# Editing a minibinder against a HEPN AbiU2-like protein

The target is a HEPN AbiU2-like domain-containing protein from Gammaproteobacteria, possibly represented here by a single domain. Its binding site is mostly helical, with nonpolar patches, exposed loops and several basic side chains. The binder has 78 residues.

Target sequence: MRREIYPEELGFFYRATGEAIWQLQYVEDALCKFYIMYCVHFNCDCIDRNNAKKKLAKISKLTIGHLIRLLENTGQVQEKMLLDLKEFNSLRKWVVHNSMRENGEDLYTDQGREQFANKVLAFTDMARSIHKGICDSLMHLVTTTGCATEQQIMETAYSEIDRLKGNE

Starting binder: LKNNGEKPKRIVLVDRIPLSDDAILEIYFGDKNIEKVLLVIETPEGDKEFALDKEDSKKAVIAYMAYVLVHSPYGNYL

Here is the predicted structure of the unmutated complex.
């Protein structure tokens, strides 16, 4: 059955797509740090701050697609993680570039609205799961070989959240 | 300084964190983990670099990791 989309349904899709893009940026940021901390440090360079700053700036501008290729080329990332990232990147391309063009007519049917919602929400759920997995890896790296404990980091993180919310 | 048969350190700049308009915290990784943390003060005459001692480097690492975790939406990790 075809009908005009309700304003609240369209508002939901705008918010769901907006969240999806926001979650993507968090995954890209975290994956960038994962690449730097786990993979790039094997380069034998004498540090030159100007070259180091240029290298960081270049890596920080990479998209998730570029980061996945770099991670694959290192040979140091588990196959399952690479497969999950590649699936996520395929959904990202759909969400960012093709969703409006492919689903504009679908918004007039119950089936089309349901399929679009499911796909956007699945992307966001995958982004959250990947982001958590990356953050777990970074936490492990810092706590097992560094001078910080997970408790210290978590207590500081909760305190920062309180500060950002306007609590002190 | 003699190289005692060890290979040169592999050091990479991980992040530059603005603390103020002219103060930046730079975090460097070595082979195993954080190698050093620099406080950089940018002045018209050039950059002044101050290596943090062990205790202050530890505090900086804790703050940095907390920052990384907090900038996830809805506290995905928390």
């Amino acid at each position: 059955m075809r009908r005009e989309i309700y304003p609240e349904e369209l508002g939901f899709f705008y918010r769901a797509t907006g969240e999806a893009i926001w979650q993507l940026q968090y995954v890209e940021d975290a994956l960038c740090k994962f690449y730097i901390m786990y993979c790039v440090h094997f380069n034998c360079d004498c540090i030159d701050r100007n070259n180091a700053k240029k290298k960081l700036a270049k890596i920080s501008k990479l998209t998730i697609g570029h980061l996945i290729r770099l991670l694959e080329n290192t040979g140091q990332v588990q196959e399952k993680m690479l497969l999950d990232l590649k699936e996520f990147n395929s959904l990202r391309k759909w969400v960012v570039h093709n969703s409006m063009r492919e689903n504009g007519e679908d918004l007039y049917t119950d089936q089309g609205r349901e399929q679009f919602a499911n796909k956007v929400l699945a992307f966001t759920d995958m982004a959250r799961s990947i982001h958590k997995g990356i953050c777990d890896s970074l936490m492990h790296l810092v706590t097992t070989t560094g001078c910080a404990t997970e408790q210290q980091i978590m207590e500081t993180a909760y305190s920062e959240i309180d500060r950002l919310k306007g609590n002190e | 300084l003699k190289n005692n048969g060890e290979k040169p350190k592999r050091i990479v700049l991980v992040d530059r964190i603005p603390l103020s308009d002219d103060a930046i915290l730079e975090i460097y990784f070595g082979d195993k983990n954080i190698e050093k943390v620099l406080l950089v003060i940018e002045t018209p005459e050039g950059d002044k670099e101050f290596a943090l001692d062990k205790e202050d480097s530890k505090k900086a690492v804790i703050a940095y990791m907390a920052y990384v975790l907090v900038h996830s939406p809805y506290g995905n990790y928390l």

All structures and effects on binding described here are computed, and none has been tested experimentally.

## p.Glu49Arg

Binder Glu49, on the fourth strand, forms a salt bridge with the target's Arg49. The arginine mutant is predicted to reduce binding relative to the starting design and is set aside. The side chains still meet, but both are now positive, so repulsion is the likely cause.

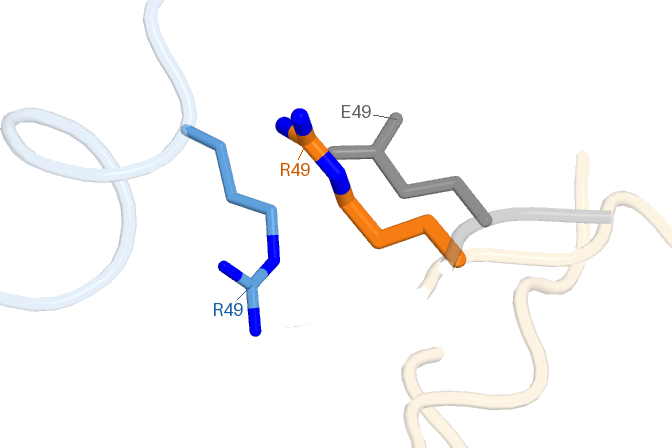
The p.Glu49Arg edit beside target Arg49, with the old side chain gray, the new one orange and the target blue. In every panel, a dashed line is a polar contact in that particular model; the text follows the consensus of the predictions, so the two can differ.

## p.Glu49Asp

This edit shortens the same salt-bridging glutamate. The complex is likely no different in strength, and Glu49 stays. Aspartate only grazes target Arg49, suggesting that the bridge is dispensable and that like charge is what penalizes the arginine mutant.

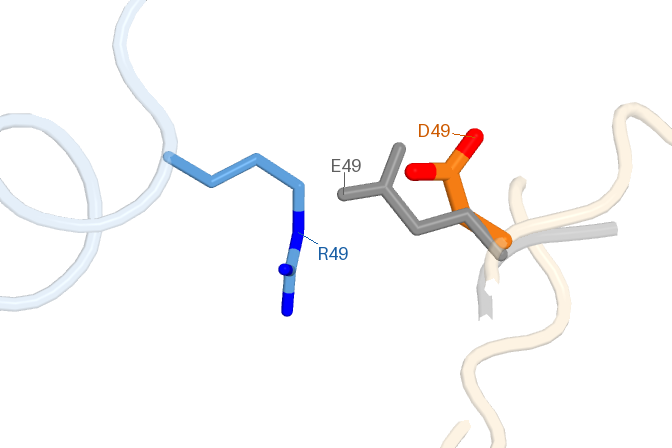
The p.Glu49Asp edit with target Arg49.

## p.Asn33Asp

Binder Asn33 lies in a loop against target Thr145. On this prediction, aspartate makes binding stronger, and the mutant becomes the best design so far.

Asp33 has no consistent partner, so its own contacts do not explain the gain. The binder does settle differently: its Ile11 gains a backbone-to-backbone hydrogen bond with target Cys46 and meets target Arg49 and Ala52, while its Arg16 moves away from the like-charged target Arg49. This repositioning may be responsible.

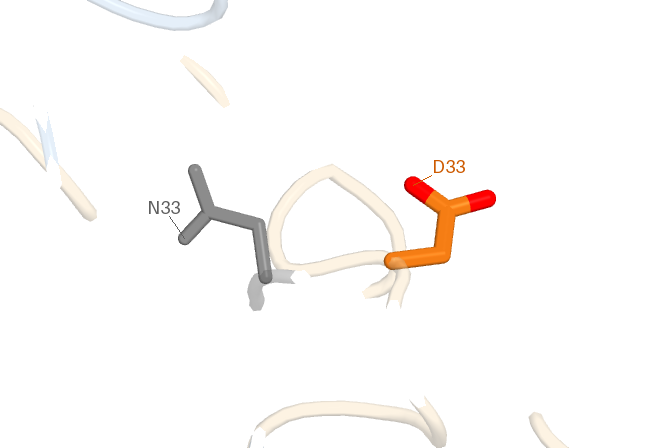
The p.Asn33Asp edit, with the old binder laid onto the new pose and no target residue near enough to draw.

## p.Ala66Met + p.Val68Glu

In the binder's helix, Ala66 rests against target Thr156 and Ala157, and Val68 against target Lys33. By the model's reckoning, this mutant is a far weaker binder than the best design so far, and both edits are dropped.

Met66 reaches additionally to target Glu160, but Glu68 forms no salt bridge with Lys33. The binder moves, pulling its Ile11 off target Arg49 and Ala52. Crowding by methionine or an unpaired charge on glutamate could be responsible; the two cannot be separated.

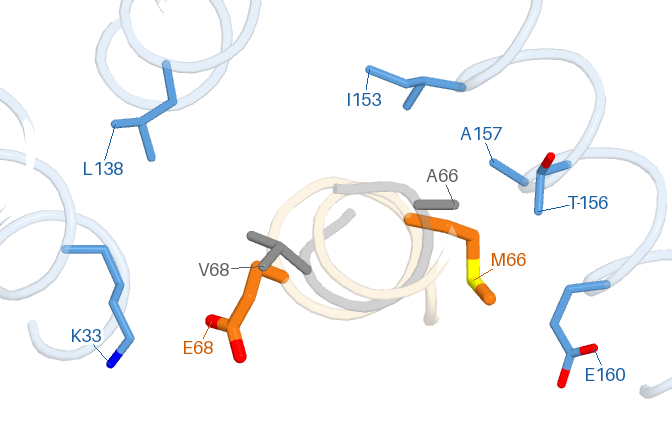
The p.Ala66Met + p.Val68Glu edits with target Lys33, Leu138, Ile153, Thr156, Ala157 and Glu160.

## p.Glu42Gln

Binder Glu42, on the third strand, forms a salt bridge with target Lys53. Predicted binding is essentially unaffected by the edit, and Glu42 stays. Glutamine only brushes target Arg49 and Lys53. The lost bridge may matter little because binder Glu26 also pairs with that lysine.

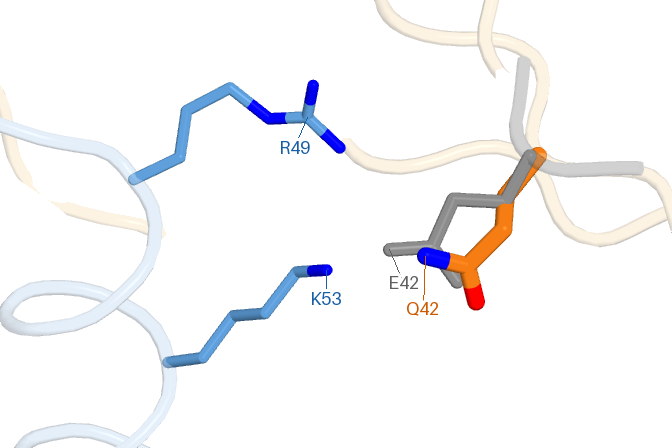
The p.Glu42Gln edit with target Arg49 and Lys53.

## p.Ile34Phe

Binder Ile34 extends from a loop to target Thr145 and Cys147. Phenylalanine is predicted to improve binding, and this mutant becomes the best design so far. The ring keeps those partners and adds target Met37, Leu141 and Val142. It probably fills a hydrophobic recess that isoleucine cannot span. Farther away, binder Asn76 gains a hydrogen bond to target Arg128, which may also help.

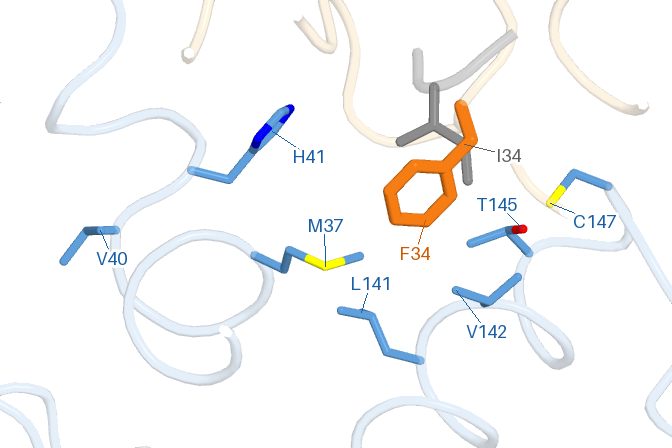
The p.Ile34Phe edit among target Met37, Val40, His41, Leu141, Val142, Thr145 and Cys147.

## p.His71Arg + p.Asn76Gly

Binder His71, in the helix, skims target Tyr26. Binder Asn76, in the following loop, hydrogen-bonds to target Gln23 and Arg128 and lies against His131. The mutant's complex is likely tighter than that of the best design so far, and both edits are carried forward.

Gly76 makes a backbone hydrogen bond to target His131, while Arg71 sits near the like-charged target Lys33. Glycine's flexibility may let the loop fit more closely, but neither edit is tested alone, so neither can claim the gain.

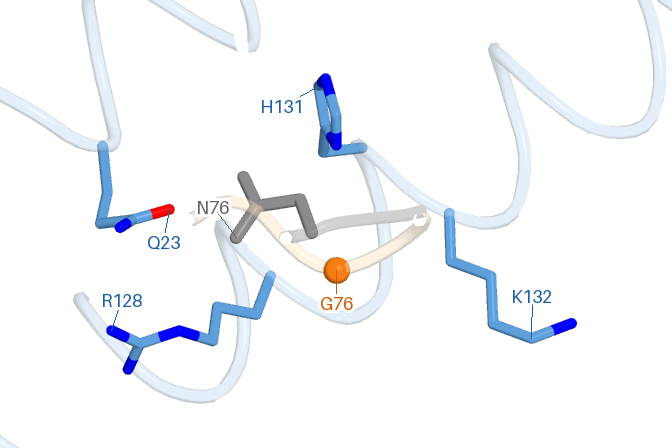
The p.Asn76Gly edit with target Gln23, Arg128, His131 and Lys132.

## p.Asp33Glu

Binder Asp33 now lies at the fringe of target Thr145 and Cys147. On this prediction, glutamate makes binding no different, and Asp33 stays. The longer acid is just as peripheral, apparently finding no partner with its extra reach.

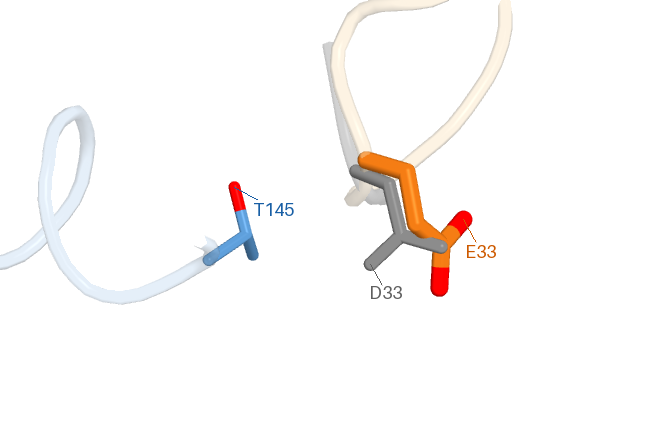
The p.Asp33Glu edit with target Thr145.

## p.Glu26Trp + p.Tyr28Gln

On the binder's second strand, Glu26 forms salt bridges with target Arg49 and Lys53. Tyr28 hydrogen-bonds to that arginine and lies against it and target Ala52. The model reckons this mutant a weaker binder than the best design so far, and it is set aside.

Trp26 leans on target Lys53 and Leu56, while Gln28 scarcely reaches Arg49. Binder Leu13 also loses target Leu56. The tryptophan's bulk, the missing tyrosine ring or the combined loss of polar contacts could account for the decline.

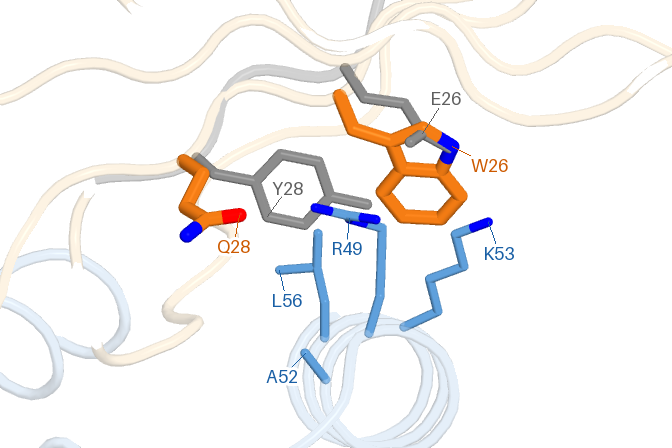
The p.Glu26Trp + p.Tyr28Gln edits with target Arg49, Ala52, Lys53 and Leu56.

## p.Asp33Phe

This edit replaces the binder aspartate bordering target Thr145 and Cys147 with an aromatic ring. Computed binding is about unchanged, and Asp33 stays. Phe33 settles against target His41 and Thr145, but binder Lys32 loses its packing with His41, perhaps an even exchange. Negative charge appears unnecessary here.

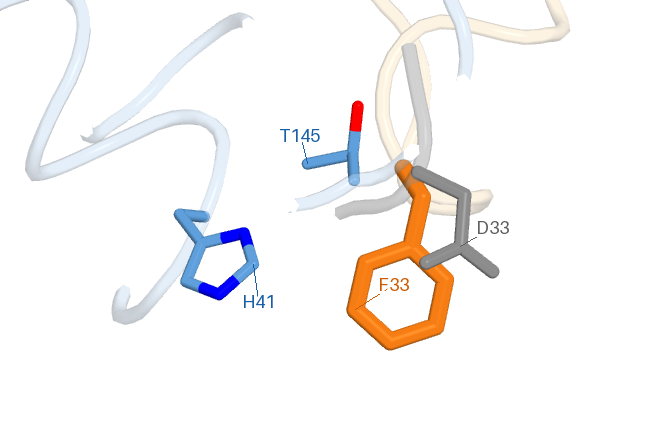
The p.Asp33Phe edit with target His41 and Thr145.

## p.Asp31Ser

Binder Asp31, in the same loop, lightly contacts target Val40 and Cys44. Serine does essentially nothing to predicted binding and is not kept. It hydrogen-bonds to target Asp45, but binder Ile11 and Val12 give up some packing, so gains and losses may cancel.

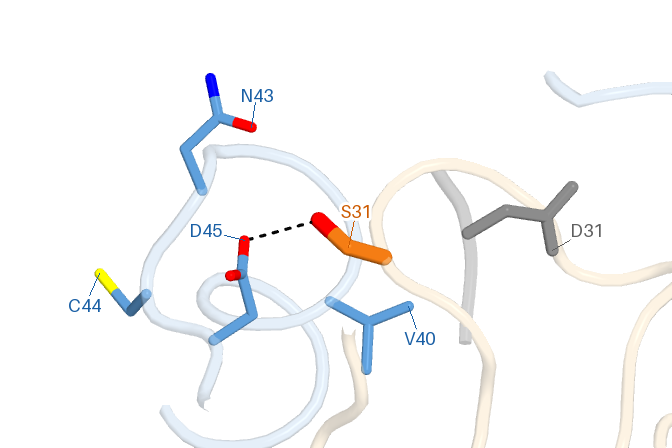
The p.Asp31Ser edit with target Val40, Asn43, Cys44 and Asp45.

## p.Arg10Lys

Binder Arg10 lies along target loop residues Cys44 and Ile47. The lysine mutant's complex is likely about as tight as that of the best design so far, and Arg10 stays. Lysine keeps only the Cys44 contact, suggesting that Ile47 contributes little.

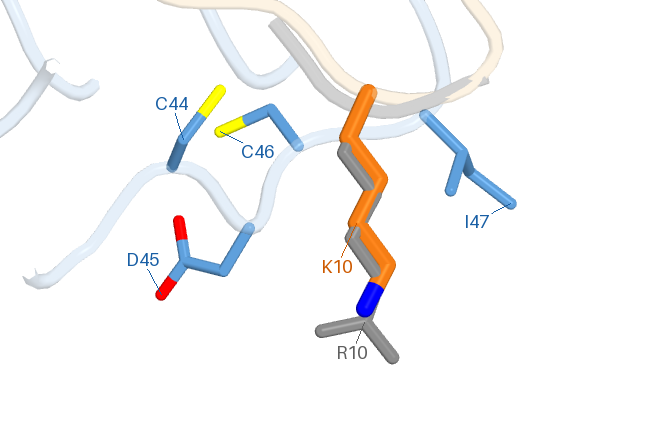
The p.Arg10Lys edit with target Cys44, Asp45, Cys46 and Ile47.

## p.Ile62Ala

Binder Ile62, in the helix, touches target Ala148, Gln152 and Ile153. On this prediction, alanine leaves binding much the same, and Ile62 stays. Ala62 retains only Gln152, but neighboring binder Val61 picks up Ala148, possibly compensating for the smaller side chain.

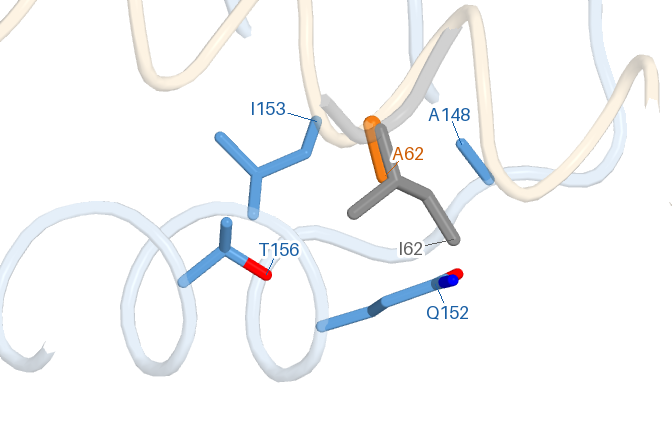
The p.Ile62Ala edit with target Ala148, Gln152, Ile153 and Thr156.

## p.Leu69Ile + p.Arg71Gln

In the binder's helix, Leu69 touches target Cys135, and Arg71 is close to target Lys33. By the model's reckoning, the mutant binds about as well as the best design so far, and neither edit is kept.

Ile69 meets target Ala157 instead, and Gln71 makes only glancing contacts. Arginine may therefore be inessential at this position, although opposing effects of the two edits could be hidden.

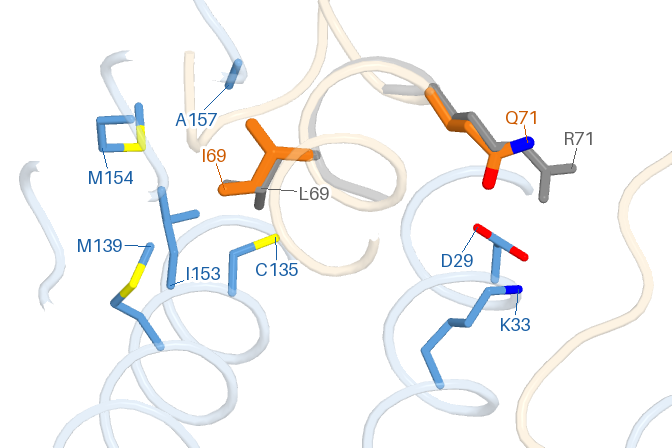
The p.Leu69Ile + p.Arg71Gln edits with target Asp29, Lys33, Cys135, Met139, Ile153, Met154 and Ala157.

## p.Glu26Asp

This edit shortens the binder glutamate that bridges target Arg49 and Lys53. Predicted binding is largely unaffected, and Glu26 stays. Both of its salt bridges disappear, as does binder Tyr28's hydrogen bond to Arg49. Other nearby acids may compensate. Losing these polar contacts thus seems insufficient to explain the result for p.Glu26Trp + p.Tyr28Gln.

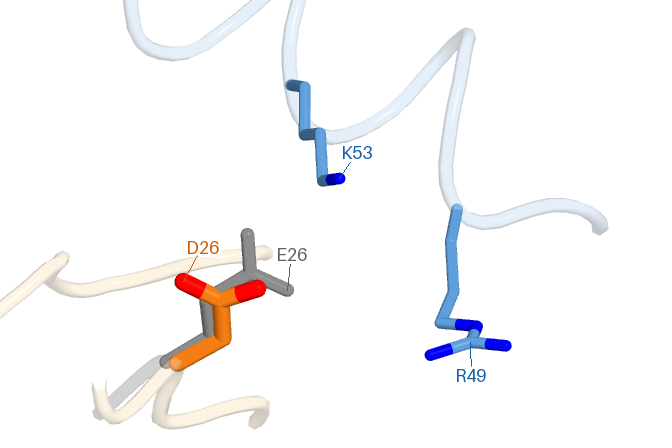
The p.Glu26Asp edit with target Arg49 and Lys53.

## The resulting design

The best design overall carries p.Asn33Asp + p.Ile34Phe + p.His71Arg + p.Asn76Gly. It is predicted to bind far better than the starting design, and its interface is modelled with confidence.

Final binder: LKNNGEKPKRIVLVDRIPLSDDAILEIYFGDKDFEKVLLVIETPEGDKEFALDKEDSKKAVIAYMAYVLVRSPYGGYL

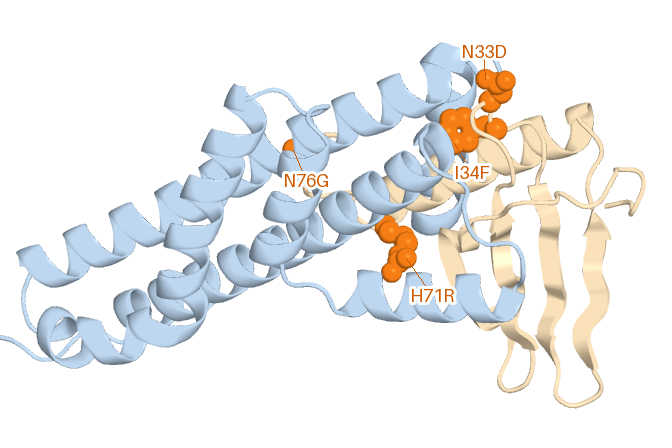
The whole final complex, with the target pale blue, the binder pale orange and the side chains that differ from the start shown as orange spheres.

## What the target wants from a binder

The predictions favor an aromatic side chain at binder position 34, which in the final complex meets target Met37, Val40, His41, Val142, Thr145 and Cys147. Nonpolar binder residues 11 to 14 and Phe29 cover the target surface from Ile36 to Leu56, while binder Met65, Ala66 and Val70 face the stretch from Leu138 to Ile161. Most of these supporting contacts are not probed by edits. The binder's terminal loop adds backbone hydrogen bonds and Tyr77 packing, with Gly76 favored in combination with Arg71.

Opposite target Arg49 and Lys53, the predictions favor an acidic surface at binder positions 26, 42, 47 and 49, though each acid edited alone can give up its salt bridging. Positions 10, 31 and 62 tolerate the substitutions tried, and position 33 accepts glutamate or phenylalanine in place of aspartate. The predictions argue against positive charge at binder position 49, against Trp26 paired with Gln28, and most strongly against Met66 paired with Glu68.